Q: What surface of the target is there for the binder to cover? The target is an ABM domain-containing protein from Acinetobacter, and the design is a 78-residue minibinder.

Target: MVIEQAQITVHAGQEQAFEKKFYEVSEVFRNTEGCQKFRLLRGIDHPQNYALVIQWTSKEIHEAFMQTAEFKQWFTAIKPFLAERIKMEHFERTL

Starting binder: SILQEMADRLIELFEEVKRTKSLKLASEWGKLYIKYMFHTAPPEEEDPEENELLDRQFSEMMKLMAKIKEAEKKRNGQ

Predicted starting complex, target first:
């Protein structure tokens, strides 16, 4: 089991539009075998900042998903909102 | 840096797609761009000017892919 944390920064003033678009295209995560759960968290201190937290069965399943047409469609839909590159890190539980 | 190597390859591959009009190479460009955008490199390895260039190339690639698909559709319709 691997936990992905993707830090996303959107353009100023596009926060609500980004959240709406994310909801519209997030079905891809619910439909992916090995994507156990996901959450989109909005920054309180910096509302342009989001954390997308995803739990994957394995790192290999996550990597394979990123090469699918469904993931490319999701990325193409959200790319216009991104003010910078995504800051991604992978975690495992300690307790 | 691995991030710099990805950026260099993206720039090179973008020019190759423009020259060849290959949708296969455009797909490879897109796969590498996603890897670049989600790379775990520390912030000090990022080059803001390079990030801006690649952001423009993404927009240009989407337009280029649409034009290539449209041209192939016309030829296949003949």
């Amino acid at each position: 089991m691997v936990i992905e944390q993707a830090q996303i920064t959107v353009h100023a003033g596009q926060e609500q539009a980004f959240e709406k678009k994310f909801y519209e295209v997030s079905e891809v995560f619910r439909n992916t075998e090995g994507c156990q759960k996901f959450r989109l968290l909005r920054g309180i201190d910096h509302p342009q900042n989001y954390a997308l937290v995803i739990q994957w069965t394995s790192k290999e399943i996550h990597e394979a998903f990123m090469q699918t047409a469904e993931f490319k469609q999701w990325f193409t839909a959200i790319k216009p909102f991104l003010a910078e590159r995504i800051k991604m890190e992978h975690f495992e539980r300690t307790l | 840096s691995i991030l710099q190597e990805m950026a260099d390859r993206l720039i090179e591959l973008f020019e190759e797609v423009k020259r060849t009009k290959s949708l296969k190479l455009a797909s490879e460009w897109g796969k590498l761009y996603i890897k670049y955008m989600f790379h775990t490199a520390p912030p000090e390895e990022e080059d803001p000017e390079e990030n801006e260039l690649l952001d423009r190339q993404f927009s240009e690639m989407m337009k280029l892919m649409a034009k290539i698909k449209e041209a192939e559709k016309k030829r296949n319709g003949q």

A: The patch runs from a helical region (M66, F71, K72, W74, F75, T76, K79) through a loop (L82 to I86) into a strand (K87, M88), mixing oily side chains with positive charges. The three-helix starting binder has no reliable placement on the target. All structures here are models, and all binding outcomes are predictions drawn from them, not measurements.

Q: What does L3->I/Y36->E/D55->L do to the binder?

A: It changes one position in each helix, none with a known partner. The modelled interaction gets weaker, and without a reliable placement, contacts cannot say why.

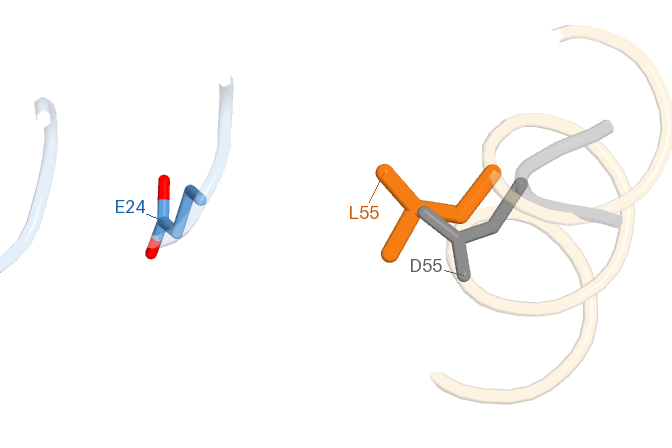
D55->L near target E24, with the old binder laid onto the new pose; the old side chain is gray, the new one orange and target residues blue. Throughout, dashed lines are the polar contacts of just the one model drawn; the text follows the consensus of the predictions, so the two can differ.

Q: And K31->N/Y36->K/E70->A?

A: K31 and Y36 sit in the binder's second helix and E70 in its third, with no dependable contacts. The mutant is predicted to be neutral. Its position remains uncertain, and the starting design stays.

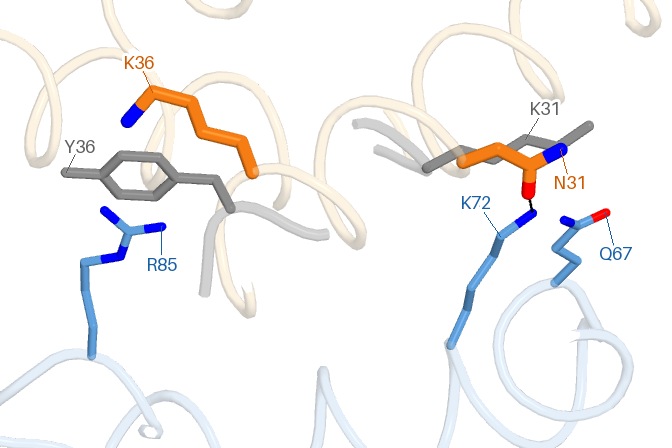
K31->N/Y36->K with target Q67, K72 and R85.

Q: What about A41->L/E46->H?

A: Both lie in the binder loop after the second helix, their partners unknown. The pair is expected to hurt. It adds bulk and removes a negative charge, but no trustworthy complex links either to the result.

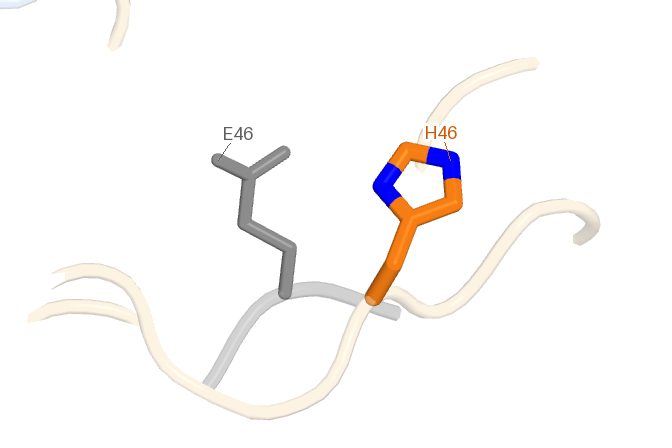
E46->H, with the old binder laid onto the new pose and no target residue close enough to draw.

Q: How does Y36->E/M37->L/F58->R fare?

A: These residues of the second and third helices have no established contacts. The change is computed to be unfavorable, and the binder remains unplaced. Trading aromatic rings for charges may cost useful nonpolar surface.

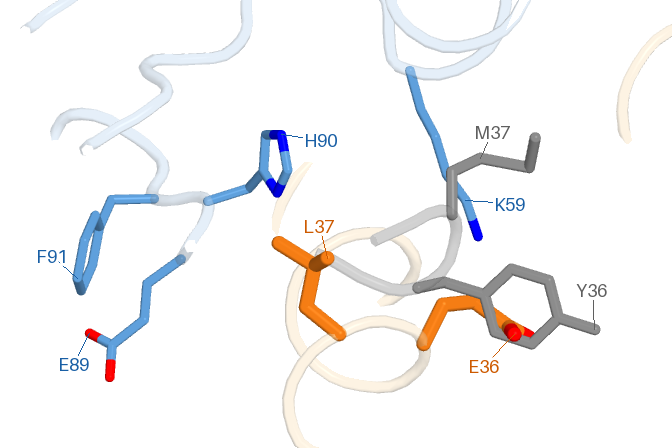
Y36->E/M37->L near target K59, E89, H90 and F91, with the old binder laid onto the new pose.

Q: What happens with L3->E/Y36->W/F38->R/E46->Y?

A: This alters the first two helices and the loop, again with no contacts to go on. It is predicted to be deleterious, and the uncertain model offers no explanation.

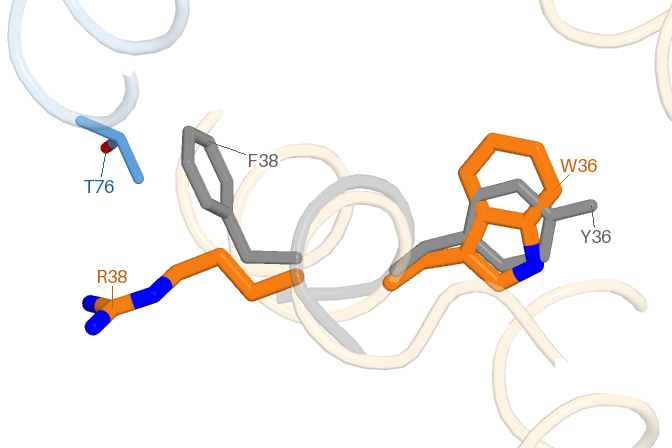
Y36->W/F38->R near target T76, with the old binder laid onto the new pose.

Q: And F38->Y/D55->A?

A: A second-helix ring gains a hydroxyl and the third helix loses an acid, neither with an assigned partner. The modelled interaction weakens, for no identifiable structural reason.

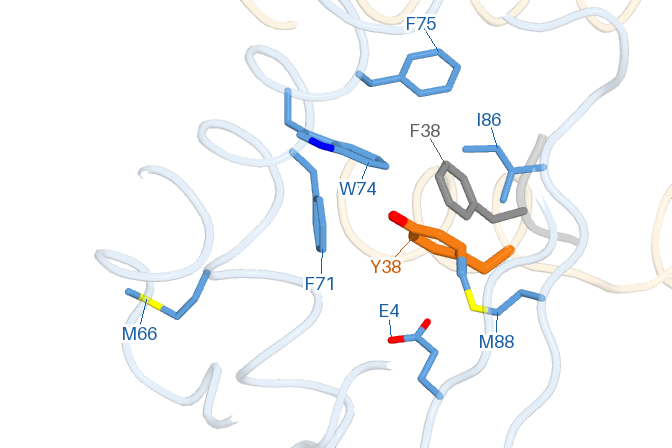
F38->Y among target M66, F71, W74, F75, I86 and M88.

Q: What does S27->D/G30->L/F58->Y do?

A: S27 and G30 are in the second helix and F58 in the third, all without defined contacts. The modelled interaction gets stronger, making this the best design so far. The binder now has a credible position: D27 forms a salt bridge with target K72, L30 leans on that lysine, and Y58 rests against target F75 and K79. Leucine also favors a helix more than glycine does, though no substitution can take sole credit.

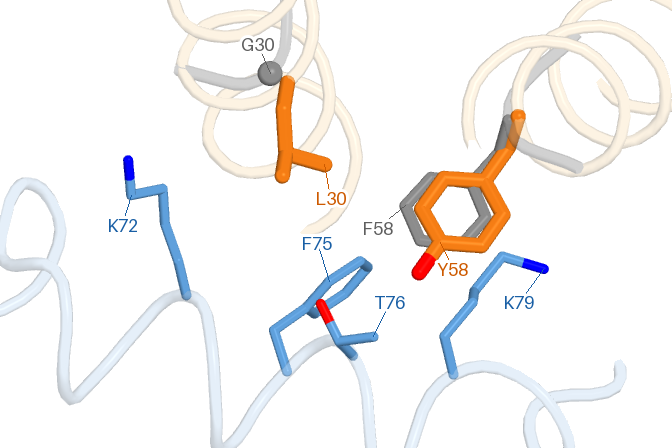
G30->L/F58->Y with target K72, F75, T76 and K79.

Q: From that design, what about L3->Q/I34->F/F38->S/T40->R?

A: Binder L3 touches target R85, and T40 touches M88. I34 meets target F71, K72 and F75, while F38 nestles among M66, F71, W74, F75, I86 and M88. The mutant is computed to be highly unfavorable and loses its defined position. Serine probably leaves that oily pocket unfilled, although the other substitutions may contribute.

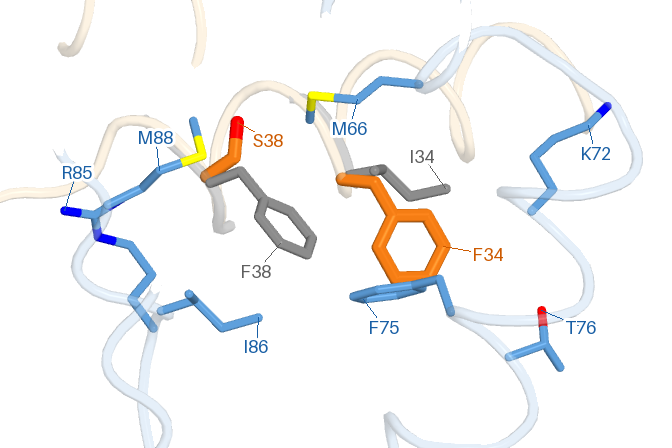
I34->F/F38->S laid onto the earlier pose, near target M66, F75, I86 and M88.

Q: And K31->Q/E46->P?

A: Binder K31 grazes target Q67 and K72, and E46 pairs with target R85. The substitutions are expected to hurt badly, and the placement becomes unreliable. Proline cannot keep that salt bridge and may also distort the loop.

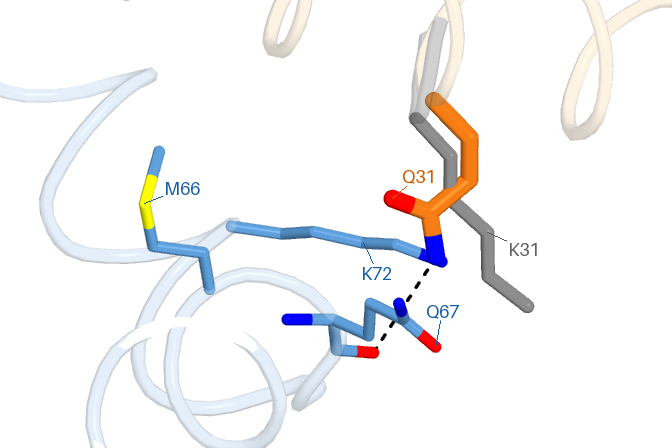
K31->Q beside target M66, Q67 and K72.

Q: How about D27->S/Y33->G/D55->V?

A: Binder D27 and D55 form salt bridges with target K72 and K79 respectively, and Y33, in the second helix, lies against F75 and K79. The modelled interaction gets much weaker, with no dependable arrangement left. Glycine removes a ring and may loosen the helix, but that cannot be separated from the loss of the acids.

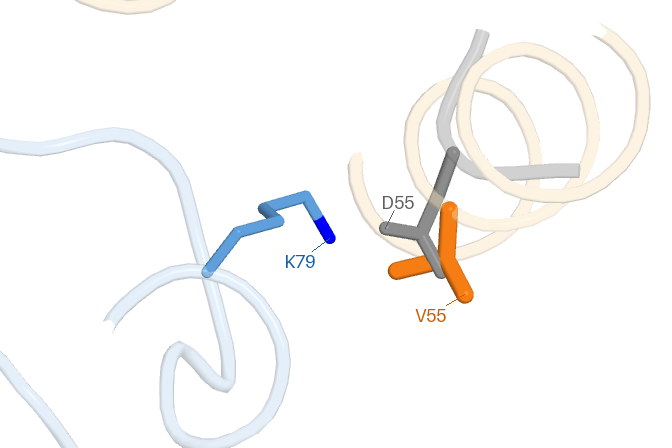
D55->V laid onto the earlier pose, beside target K79.

Q: What is the effect of I34->F/E46->V?

A: Binder I34, in the second helix, sits against target F71, K72 and F75, and binder E46 reaches from the loop to target R85. The combination is computed to be very unfavorable, and the model no longer places the binder with any certainty. A phenyl ring may crowd the space that isoleucine fits, and valine has no charge to offer the arginine. Either could be responsible.

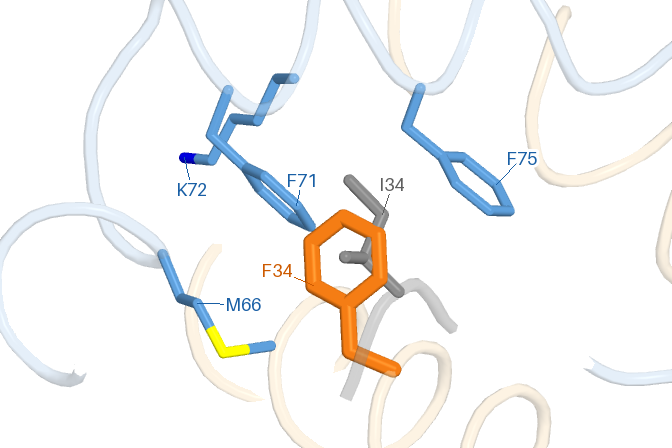
I34->F with target M66, F71, K72 and F75.

Q: What comes of L30->Y/Y58->F?

A: Binder L30 contacts target K72, and Y58 contacts F75 and K79. This pair is predicted to be strongly deleterious, leaving the binder's position uncertain. Tyrosine may be too bulky at 30, whereas position 58 loses only a hydroxyl.

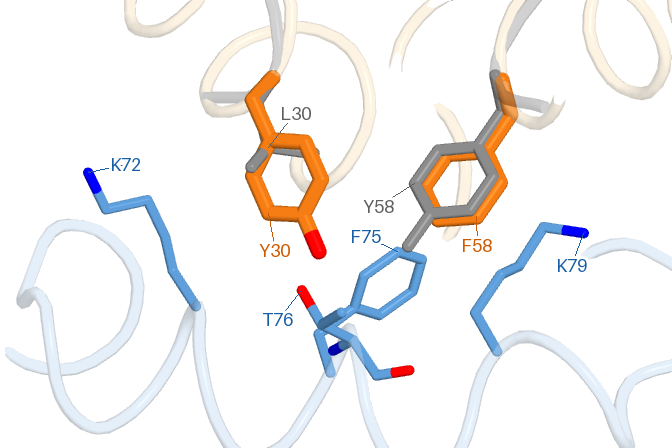
L30->Y/Y58->F laid onto the earlier pose, near target K72, F75, T76 and K79.

Q: And K21->G/S59->D?

A: K21 lies in the loop between the binder's first two helices and S59 in the third helix, and neither keeps a steady contact with the target. The modelled interaction gets much stronger, and this mutant becomes the best design so far. The new residues make no lasting contact either, but binder T40 now hydrogen-bonds to the backbone of target M88 instead of simply resting against that residue. Direct contacts do not explain the gain. Glycine may ease the turn between helices, or the more negative overall charge may suit a patch rich in lysine and arginine.

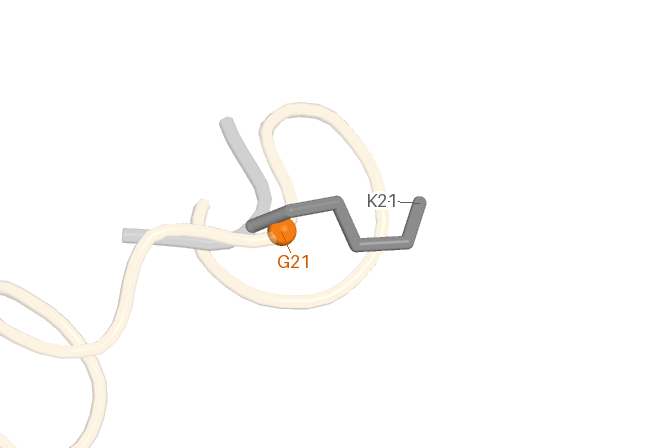
K21->G, with no target residue close enough to draw.

Q: With those carried forward, what does Q4->R/Y36->F/D55->F/Y58->F do?

A: Binder Q4, in the first helix, has no regular partner. Y36 lies against target R85 and shares a backbone hydrogen bond with it, D55 pairs with target K79, and Y58 touches target F75 and K79. The mutant is predicted to be beneficial and takes over as the best design so far.

F55 gives up the salt bridge but spreads over target K79, A83, E84 and R85. F58 keeps its neighbors and adds target T76, F36 does what the tyrosine did, and R4 finds no steady partner. Binder M37 also gains a contact with target L82. The broad face of F55 is a plausible source of the improvement, since the stems of lysine and arginine offer nonpolar surface, but the four substitutions come together.

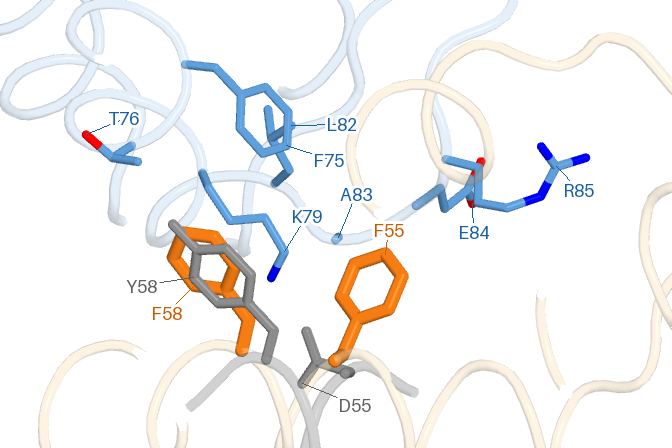
D55->F/Y58->F with target F75, T76, K79 and L82 to R85.

Q: How does K31->M/E46->D/F55->Y/F58->L fare on that design?

A: Binder K31 sits near target K72, a like charge, and E46 pairs with target R85. F55 covers target K79 and A83 to R85, and F58 meets target F75, T76 and K79. These substitutions are expected to hurt considerably. M31 settles against target Q67 and K72, and D46 keeps the salt bridge, but Y55 and L58 each lie against K79 alone. The reduced coverage by the third helix probably outweighs any relief of charge repulsion.

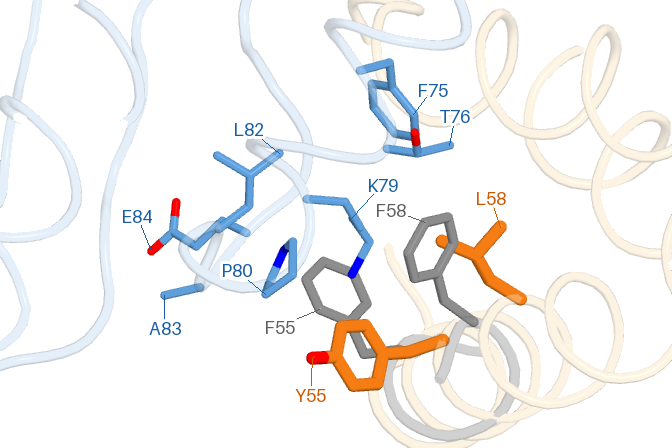
F55->Y/F58->L with target F75, T76, K79, A83 and E84.

Q: What about F38->Y/A41->G/F55->L?

A: Binder F38 occupies the pocket formed by target M66, F71, F75, I86 and M88. A41 just brushes target R85, and F55 spans target K79 and the adjoining loop. The modelled interaction becomes far weaker, and the placement can no longer be trusted. A hydroxyl may be costly to bury in that oily pocket, which would fit the earlier mutant with tyrosine here. A floppier loop or the smaller side chain at 55 could also matter.

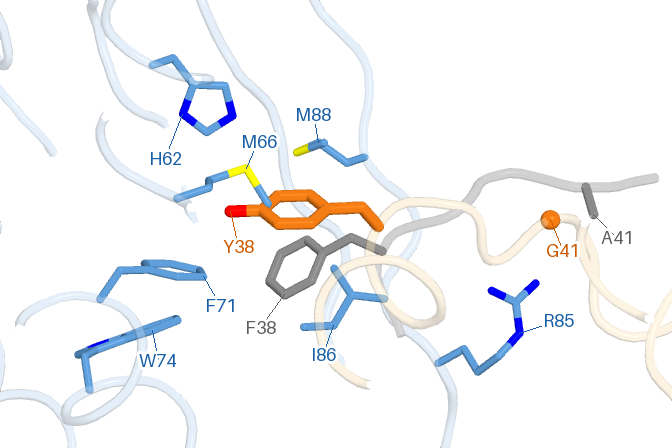
F38->Y/A41->G laid onto the earlier pose, near target M66, F71, W74, R85, I86 and M88.

Q: And F36->E/F38->W/E46->D?

A: Binder F36 and E46 both engage target R85, and F38 fills the same oily pocket. The mutant is computed to be strongly unfavorable. W38 actually reaches further, adding target A6 and W74 and a hydrogen bond to target E4, and D46 retains the salt bridge. However, E36 hardly meets R85, binder F55 shifts from R85 to target L82, and binder M37 loses L82. Binder T40 trades its hydrogen bond to target M88 for simple contact, while P43 comes against target K87. The larger ring may nudge the binder out of register, or the missing ring at 36 may be the cause. Extra contacts at one position do not guarantee a better interface.

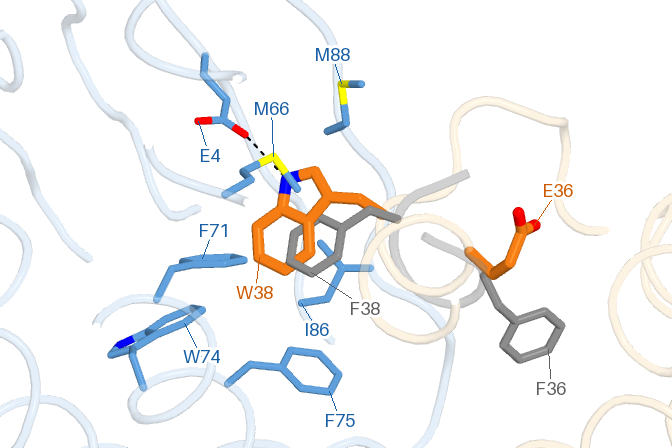
F36->E/F38->W with target E4, M66, F71, W74, F75, I86 and M88.

Q: What happens with L30->E/I34->Y/F36->Y?

A: All three are in the binder's second helix, with L30 against target K72 and T76, I34 against F71, K72 and F75, and F36 against R85. The change is predicted to be highly deleterious. Y34 and Y36 keep the same partners, but E30 touches only K72. Binder Y33 and M37 both lose target K79, although F55 and T40 gain contacts and K31 no longer sits close to K72. Tyrosine at 36 is present in earlier well-placed designs, so the likelier causes are the loss of leucine at 30 and a ring at 34 that may tilt the helix.

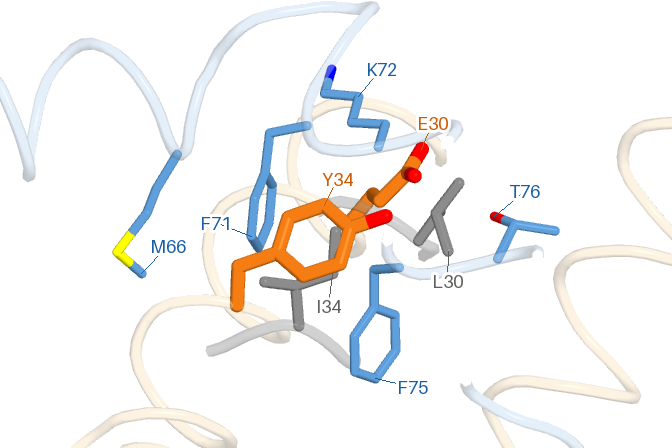
L30->E/I34->Y with target M66, F71, K72, F75 and T76.

Q: How about F36->S/F58->K?

A: Binder F36 lies along target R85, and F58 along target F75, T76 and K79. The modelled interaction weakens sharply, and the binder has no settled position. Both rings are gone, and a lysine at 58 would probably be repelled by target K79.

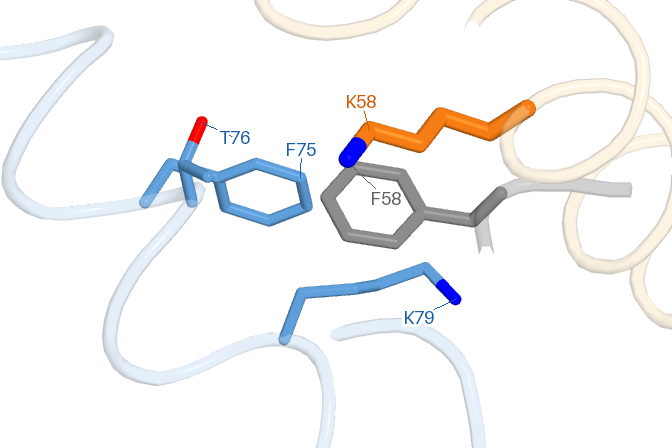
F58->K near target F75, T76 and K79.

Q: Which design comes out best overall?

A: It is the one reached with Q4->R/Y36->F/D55->F/Y58->F. Relative to the start it carries Q4->R/K21->G/S27->D/G30->L/Y36->F/D55->F/S59->D, with position 58 back at phenylalanine. Its modelled interaction is far stronger than that of the starting binder, and its interface is predicted with confidence.

Final binder: SILREMADRLIELFEEVKRTGSLKLADEWLKLYIKFMFHTAPPEEEDPEENELLFRQFDEMMKLMAKIKEAEKKRNGQ

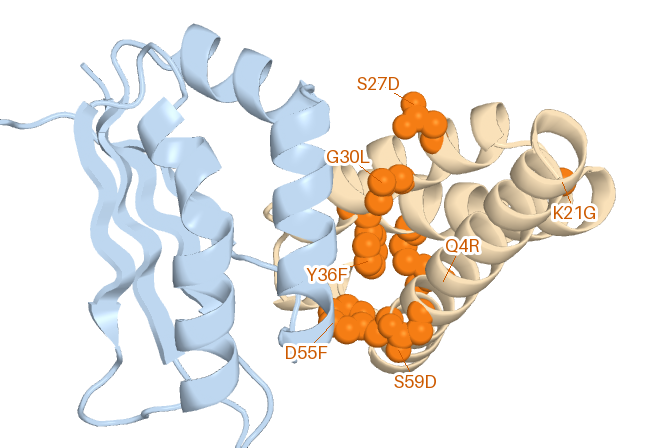
The whole final complex, with the target pale blue, the binder pale orange and the side chains that differ from the start as orange spheres.

Q: So what does this target want from a binder?

A: The predictions favor a nonpolar helix face with closely fitted side chains. Binder F38 fills the pocket of target M66, F71, F75, I86 and M88, while binder L30, Y33, I34 and M37 line the target helix from F71 to K79. Phenylalanines at binder 55 and 58 extend that cover around target K79, and an aromatic ring at binder 36 rests on target R85. Hydrogen bonds involving the backbone tie binder 36, 37, 39 and 40 to target R85, I86 and M88. At the rim, acids at binder 27 and 46 meet target K72 and R85, and away from the interface G21 and D59 are favored as a pair.

The predictions go against mutants with rings at binder 30 or 34, with serine, arginine, tyrosine or tryptophan at 38, with no acid at 46, or with leucine or a positive charge at 58. Each of those changes comes alongside others, so they are warnings about a position, not isolated effects.